Q: Which sequences are we starting from?

A: The target, a Chthoniobacter response regulator receiver protein or possibly one domain of it, is: MHGLKIAVVDDDDLIREVICETVRQSLAGAIVADYVSARQVFHEVETGTVDLLITNCHMPDMDGPTLVRSLRKQKHALPIIMISGSDDARRLGEEAGIDRFVAKHLIHPDLEDSLHALLEKPRAVAH

The starting design, a minibinder of 70 residues, is: MEEFKSFSEMIYVALKNYEEIAEIVEENKENPKEKLKEYIKELFPDLKPEDIDVVAEQWIKLLNALISPR

Q: Where do they meet?

A: The site centres on a target helix bearing Leu14, Ile15, Glu17, Val18 and Glu21, with nearby loops contributing Gly85, Lys104, Ile107 and His108. The binder presents its first and third helices and its C-terminal tail. Every structure and outcome here is a computed prediction, not a laboratory measurement.

Q: Is binding impaired by P69L+R70S, in the binder's tail?

A: Yes, it is predicted to be severely impaired. Pro69 only brushes the target's Gly85 and Ser86, but Arg70 forms a salt bridge with target Asp11 and backbone hydrogen bonds to Ser84, Gly85 and Lys104. The variant has no reliable pose. Losing proline's rigidity or arginine's charge could contribute, but the two cannot be separated here.

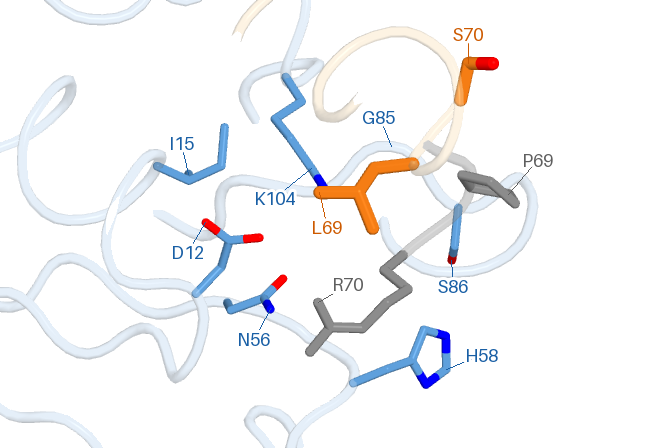
P69L+R70S laid onto the earlier pose near target Gly85, Ser86 and Lys104, with old side chains gray, new ones orange and target residues blue. These views use one predicted model apiece and draw its polar contacts as dashes; the discussion ignores those that don't recur across predictions.

Q: What is the expected effect of L66F+R70N?

A: It is expected to diminish binding. Leu66, in the binder's third helix, rests against target Ile15 and Lys104. Phenylalanine is bulkier there, while asparagine removes the tail's positive side chain. No dependable pose emerges, and this pair alone cannot show which change is responsible.

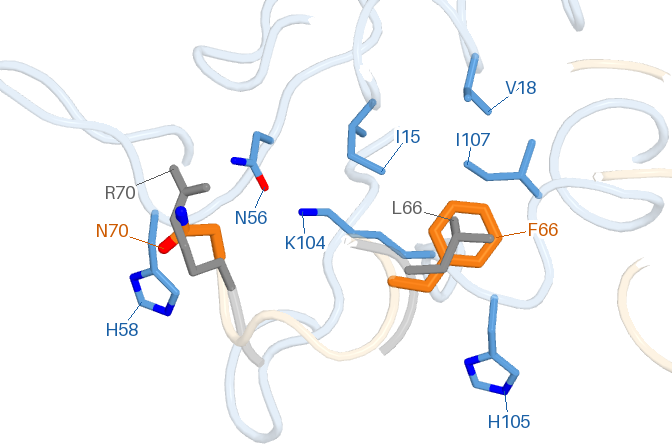
L66F+R70N with target Ile15, Asn56 and Lys104.

Q: Rank S68E against the running best, still the starting design. Which binds more strongly?

A: Neither; they look equivalent in the prediction. Ser68 in the tail grazes target Gly85 and Lys104. Glu68 makes a backbone hydrogen bond to Lys104 but brings its negative charge near target Asp12, and binder Ile11 loses contact with target Leu14. These effects may cancel, and Ser68 stays.

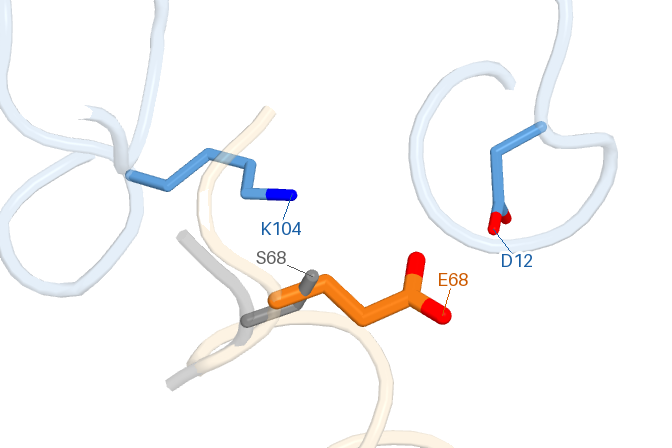
S68E with target Asp12 and Lys104.

Q: How would you describe the impact of L62E?

A: Strongly negative, according to the prediction. Leu62, in the third helix, lies against the target's Leu14 and Val18, and with glutamate there is no convincing pose. Burying a carboxylate against hydrocarbon means stripping away its water without supplying a partner, which probably explains the loss.

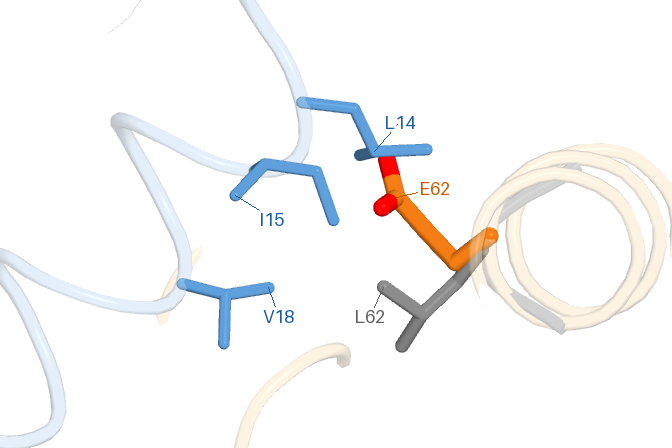
L62E laid onto the earlier pose beside target Leu14, Ile15 and Val18.

Q: Would the L66S variant bind less well than the running best?

A: Yes, it is predicted to bind less well, and its placement becomes uncertain. Serine is small and polar, so it presumably cannot replace leucine's nonpolar contact with target Ile15 and Lys104.

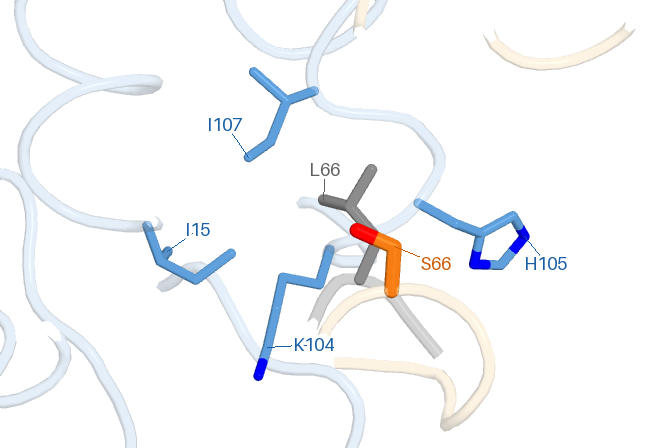
L66S laid onto the earlier pose beside target Ile15 and Lys104.

Q: Does K61R lose or gain affinity?

A: Neither, as modelled. Lys61 in the third helix skims target Leu14, and arginine settles more fully against it. Meanwhile binder Ser8 stops packing against target Glu17, and binder Glu9 no longer sits close to the like-charged Glu21. The reshuffle brings no clear benefit, so Lys61 stays.

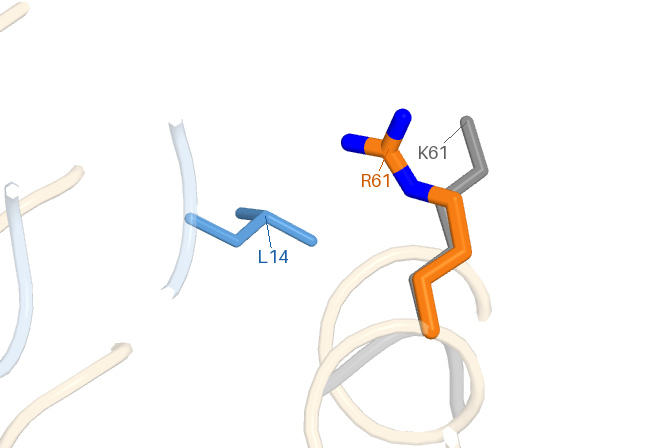
K61R with target Leu14.

Q: Is binding impaired by K16Q?

A: No, it is predicted to be preserved. Lys16, in the first helix, leans on target His108, which glutamine hardly reaches. Neither that contact nor the positive charge seems essential, but the change offers no advantage and is not kept.

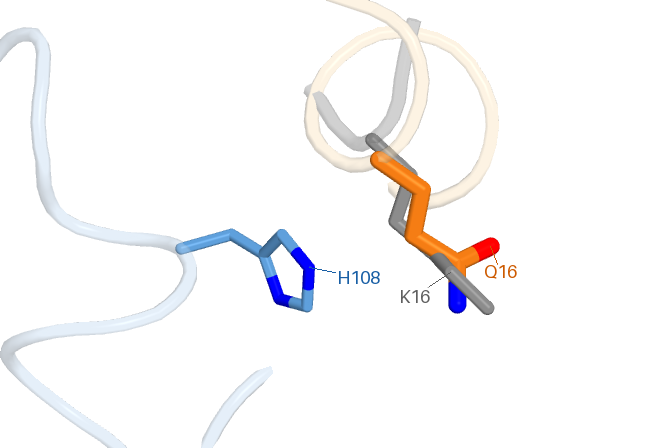
K16Q with target His108.

Q: What effect is expected from Y12N+R70Q?

A: It is expected to diminish binding. Tyr12, in the binder's first helix, spreads across target Glu21, Thr22 and Gln25 and hydrogen-bonds to Glu112. Asparagine is probably too short to do both, and glutamine at position 70 cannot form the salt bridge to target Asp11. The variant has no trustworthy pose, and either change could contribute.

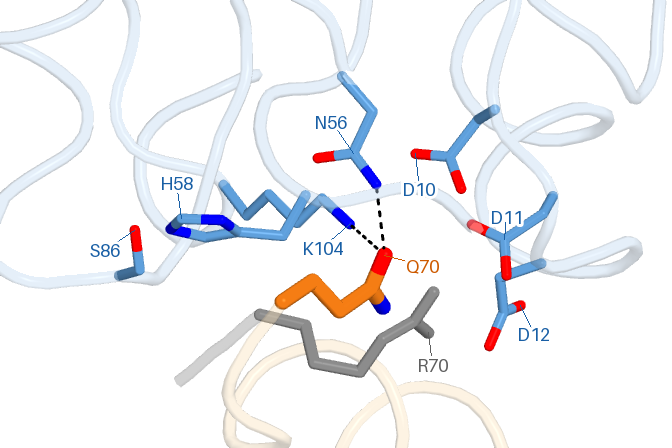
R70Q with target Asp11, Asp12 and Lys104.

Q: Rank L66F alone against the running best.

A: The running best is predicted to bind more strongly. Phenylalanine by itself is enough to unsettle the pose, so the earlier L66F+R70N result need not reflect on asparagine. Since serine also does worse, the space by target Ile15 and Lys104 seems to need a suitable size and shape as well as a nonpolar surface.

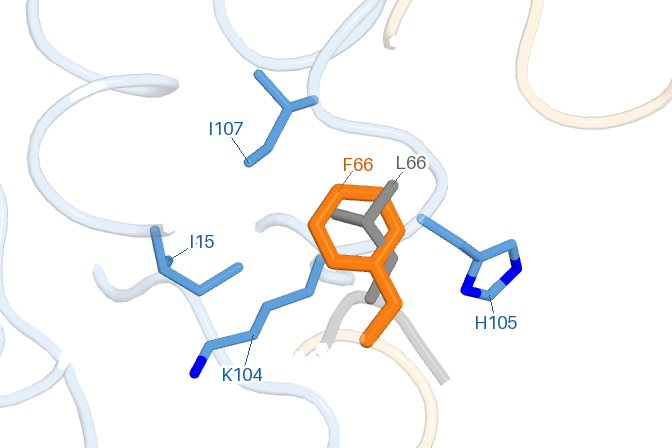
L66F with target Ile15, Lys104 and Ile107.

Q: How would you describe the impact of Q58R?

A: Strongly positive, according to the prediction. Gln58, in the binder's third helix, makes only glancing contact with target Leu14. Arginine instead forms a salt bridge with target Glu17. Its reach and positive charge appear well suited to this acidic residue beside the hydrophobic patch. This variant becomes the running best.

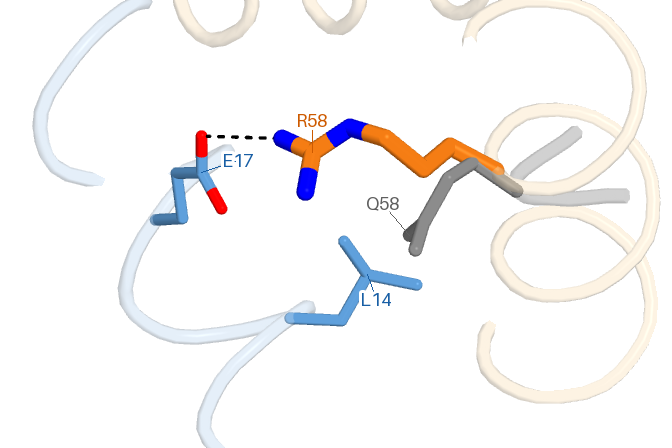
Q58R with target Leu14 and Glu17.

Q: Would I11L+R70N bind less well than the running best?

A: No, it is predicted to bind far better. In the first helix, Leu11 keeps isoleucine's contacts with target Leu14 and Val18 and adds Glu17. In the tail, Asn70 gives up arginine's salt bridge to target Asp11 and its hydrogen bonds to target His58 and Ser84, but keeps the backbone bond with Gly85 and makes one to Lys104. Binder Pro69 also gains a backbone bond with target Ser86, and binder Ser8 packs against Glu21.

Q: Which change accounts for that?

A: Neither is isolated. Leucine may fit the helix face better, or the tail may settle better with asparagine. The Asp11 salt bridge, at least, is dispensable in this combination. Both changes join Q58R in the running best.

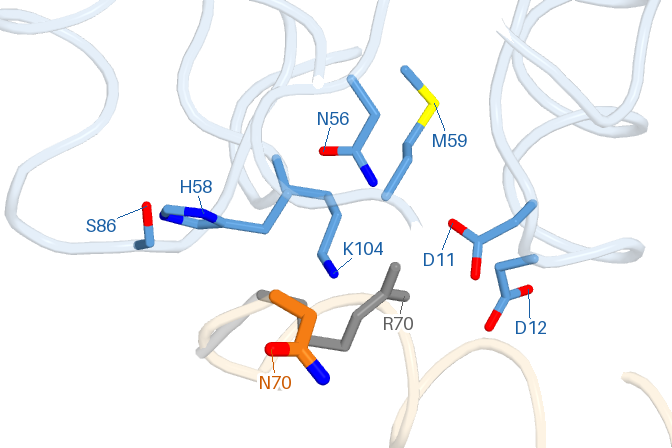
R70N with target Asp11, His58, Ser86 and Lys104.

Q: Does L15Q+K16R lose or gain affinity?

A: It loses affinity in the prediction. Binder Leu15, in the first helix, nestles against target Val18, Ile107 and His108, and glutamine touches the same residues. Arg16 keeps its contact with His108, adding a hydrogen bond to it and a salt bridge to target Glu112. The contacts look richer, but a polar amide among nonpolar neighbours may cost more than they return.

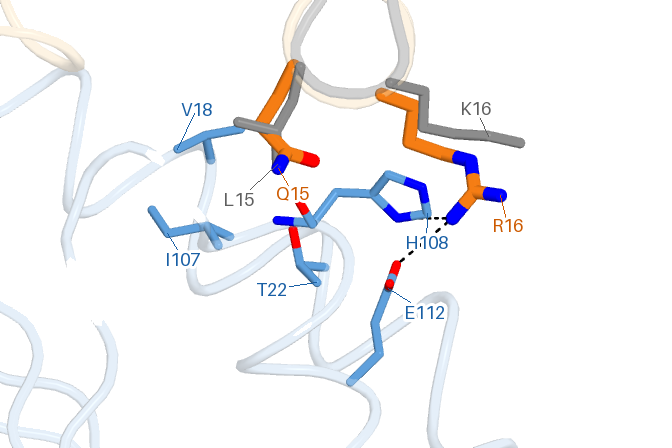
L15Q+K16R with target Val18, Ile107, His108 and Glu112.

Q: Is binding impaired by S8T+L15Q?

A: Yes, it is predicted to be severely impaired. Thr8, in the first helix, retains serine's hydrogen bond to target Glu17 and its packing against Glu17 and Glu21. Gln15 again keeps leucine's neighbours, and binder Tyr18 gains contact with target His105. The contacts do not explain so large a drop.

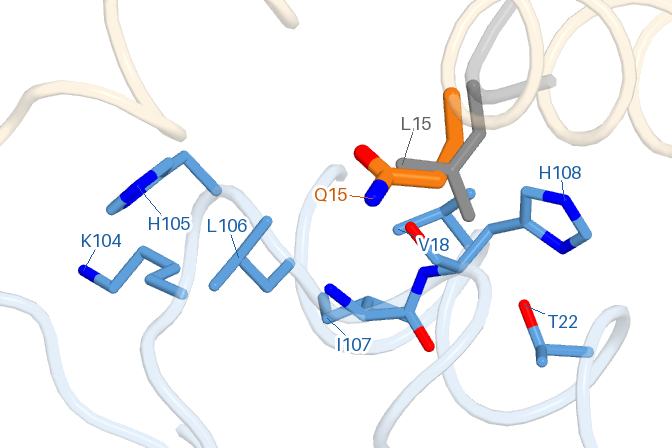
L15Q with target Val18, His105, Ile107 and His108.

Q: What is the expected effect of R58K+L66R?

A: It is expected to diminish binding greatly, with no reliable pose remaining. Lysine keeps the charge that pairs with target Glu17, though with less reach than arginine. Arg66 puts a positive charge where leucine meets target Ile15 and the already positive Lys104. That seems the likelier problem, but the changes are not separated.

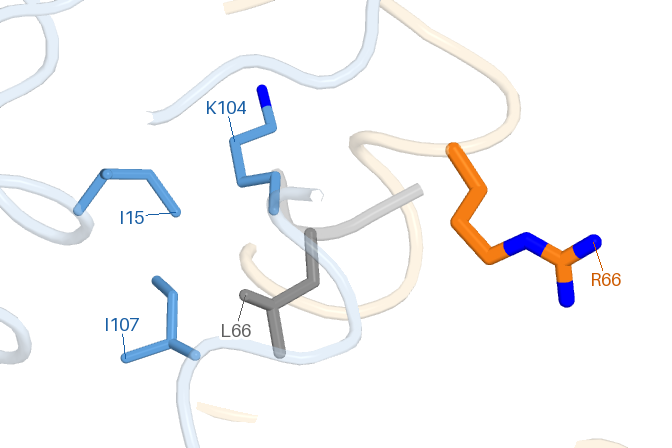
L66R laid onto the earlier pose beside target Ile15, Lys104 and Ile107.

Q: Rank L11V+L66Y against the running best.

A: The running best is predicted to bind much more strongly, and the variant cannot be placed with confidence. Valine shortens the side chain that covers target Leu14, Glu17 and Val18, while tyrosine puts a large ring beside target Ile15 and Lys104. This echoes L66F, although valine may share the responsibility.

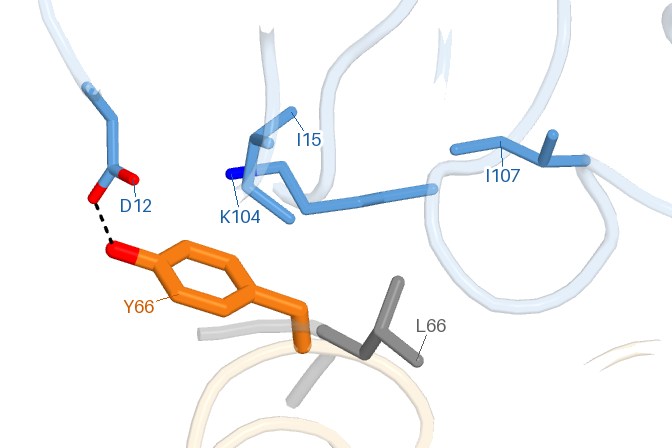
L66Y with target Ile15, Lys104 and Ile107.

Q: How would you describe the impact of P69G?

A: Negligible, by the prediction. Glycine loses proline's backbone bond with target Ser86 and only brushes target His58, Gly85 and Ser86. Binder Ala65 and Ser68 also lose their backbone bonds to Lys104. These tail contacts apparently contribute little, and Pro69 stays.

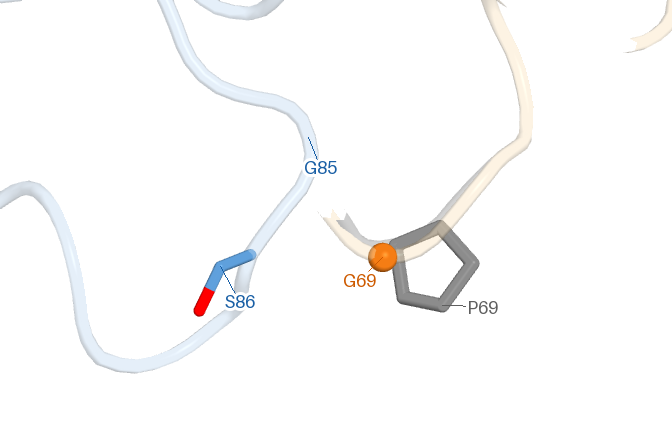
P69G with target Gly85 and Ser86.

Q: Would L15Q alone bind less well than the running best?

A: Yes, less well, as modelled. Gln15 still touches target Val18, Ile107 and His108 and even hydrogen-bonds to the His108 backbone, while binder Leu11 loses contact with target Leu14. A new hydrogen bond seems a poor exchange for leucine's hydrophobic surface. This change could account for the L15Q+K16R result, and the steeper fall with S8T+L15Q suggests that threonine adds a cost of its own in that pairing.

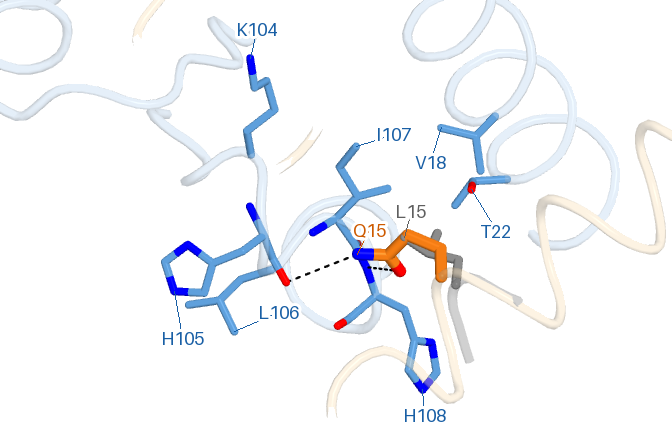
L15Q with target Val18, Ile107 and His108.

Q: Does F4P+K16R lose or gain affinity?

A: Neither gain nor loss is predicted. Binder position 4, in the N-terminal loop, has no lasting target contact with either residue. Arg16 rests on target His108 as lysine does, without the Glu112 salt bridge seen alongside Gln15, so that bridge seems to depend on context. Neither change is kept.

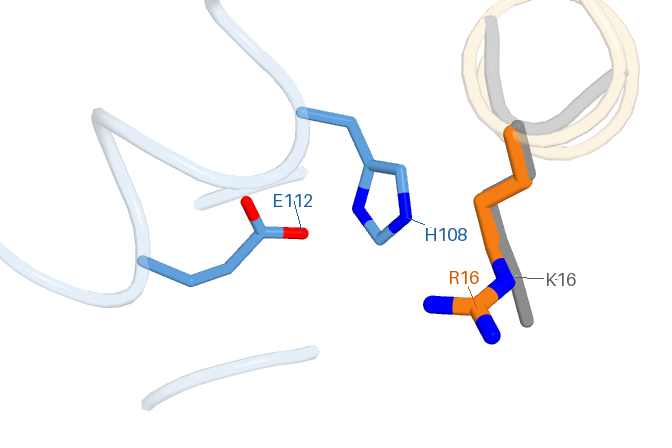
K16R with target His108 and Glu112.

Q: Is binding impaired by I67A+P69G?

A: No, it is predicted to be preserved. Position 67, in the third helix, makes no steady target contact as isoleucine or alanine. Gly69 again gives up the bond with target Ser86, the bonds from binder Ala65 and Ser68 to Lys104 disappear, and binder Tyr18 picks up target His105. The outcome matches P69G alone, and the running best stands.

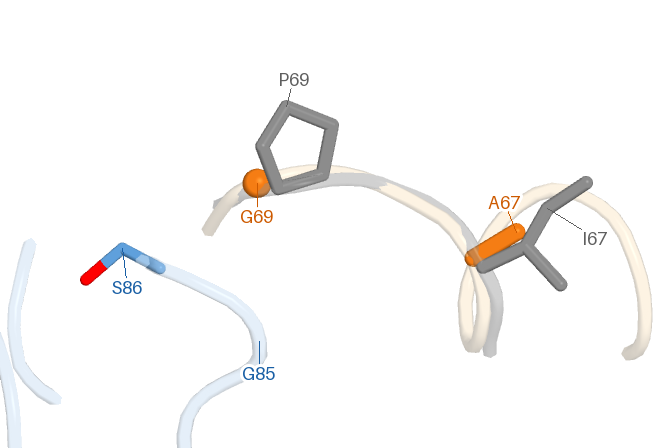
I67A+P69G with target Gly85 and Ser86.

Q: Which design is best overall?

A: The one carrying I11L+Q58R+R70N, which has a confidently modelled interface and is predicted to bind far better than the start. Its sequence is: MEEFKSFSEMLYVALKNYEEIAEIVEENKENPKEKLKEYIKELFPDLKPEDIDVVAERWIKLLNALISPN

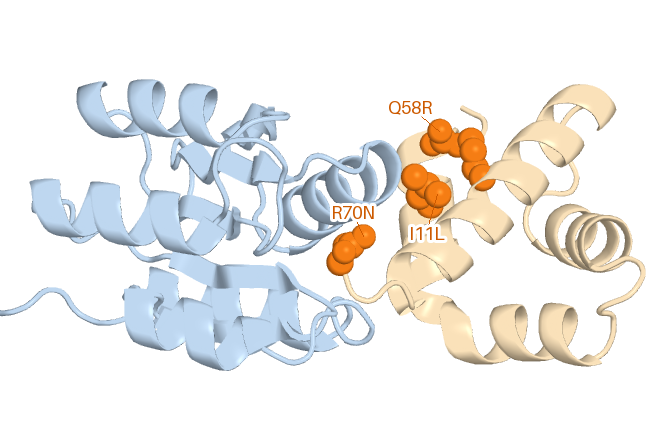
The final complex, with the target pale blue, the binder pale orange and the side chains that differ from the start as orange spheres.

Q: What does this target want from a binder?

A: The predictions favor a core of leucines at binder positions 11, 15, 62 and 66, covering the target's Leu14, Ile15, Val18 and Ile107. The evidence is direct for 15, 62 and 66, whereas Leu11 improves the design only as part of a pair. Beside that core they favor arginine at 58, pairing with target Glu17. Ser8 and Tyr12 are worth retaining for their packing and their hydrogen bonds to target Glu17 and Glu112, though neither is changed alone.

The edges look more forgiving: positions 4, 16, 61, 67 and 68 accept the replacements tried, and 69 accepts glycine. Asparagine at 70, alongside Leu11, holds the target's Gly85 and Lys104 through its backbone without needing a charge.

The predictions argue against polar or charged side chains in the leucine core, and against aromatic rings at 66. An added hydrogen bond or salt bridge appears unlikely to repay the loss of a well-fitted hydrophobic side chain.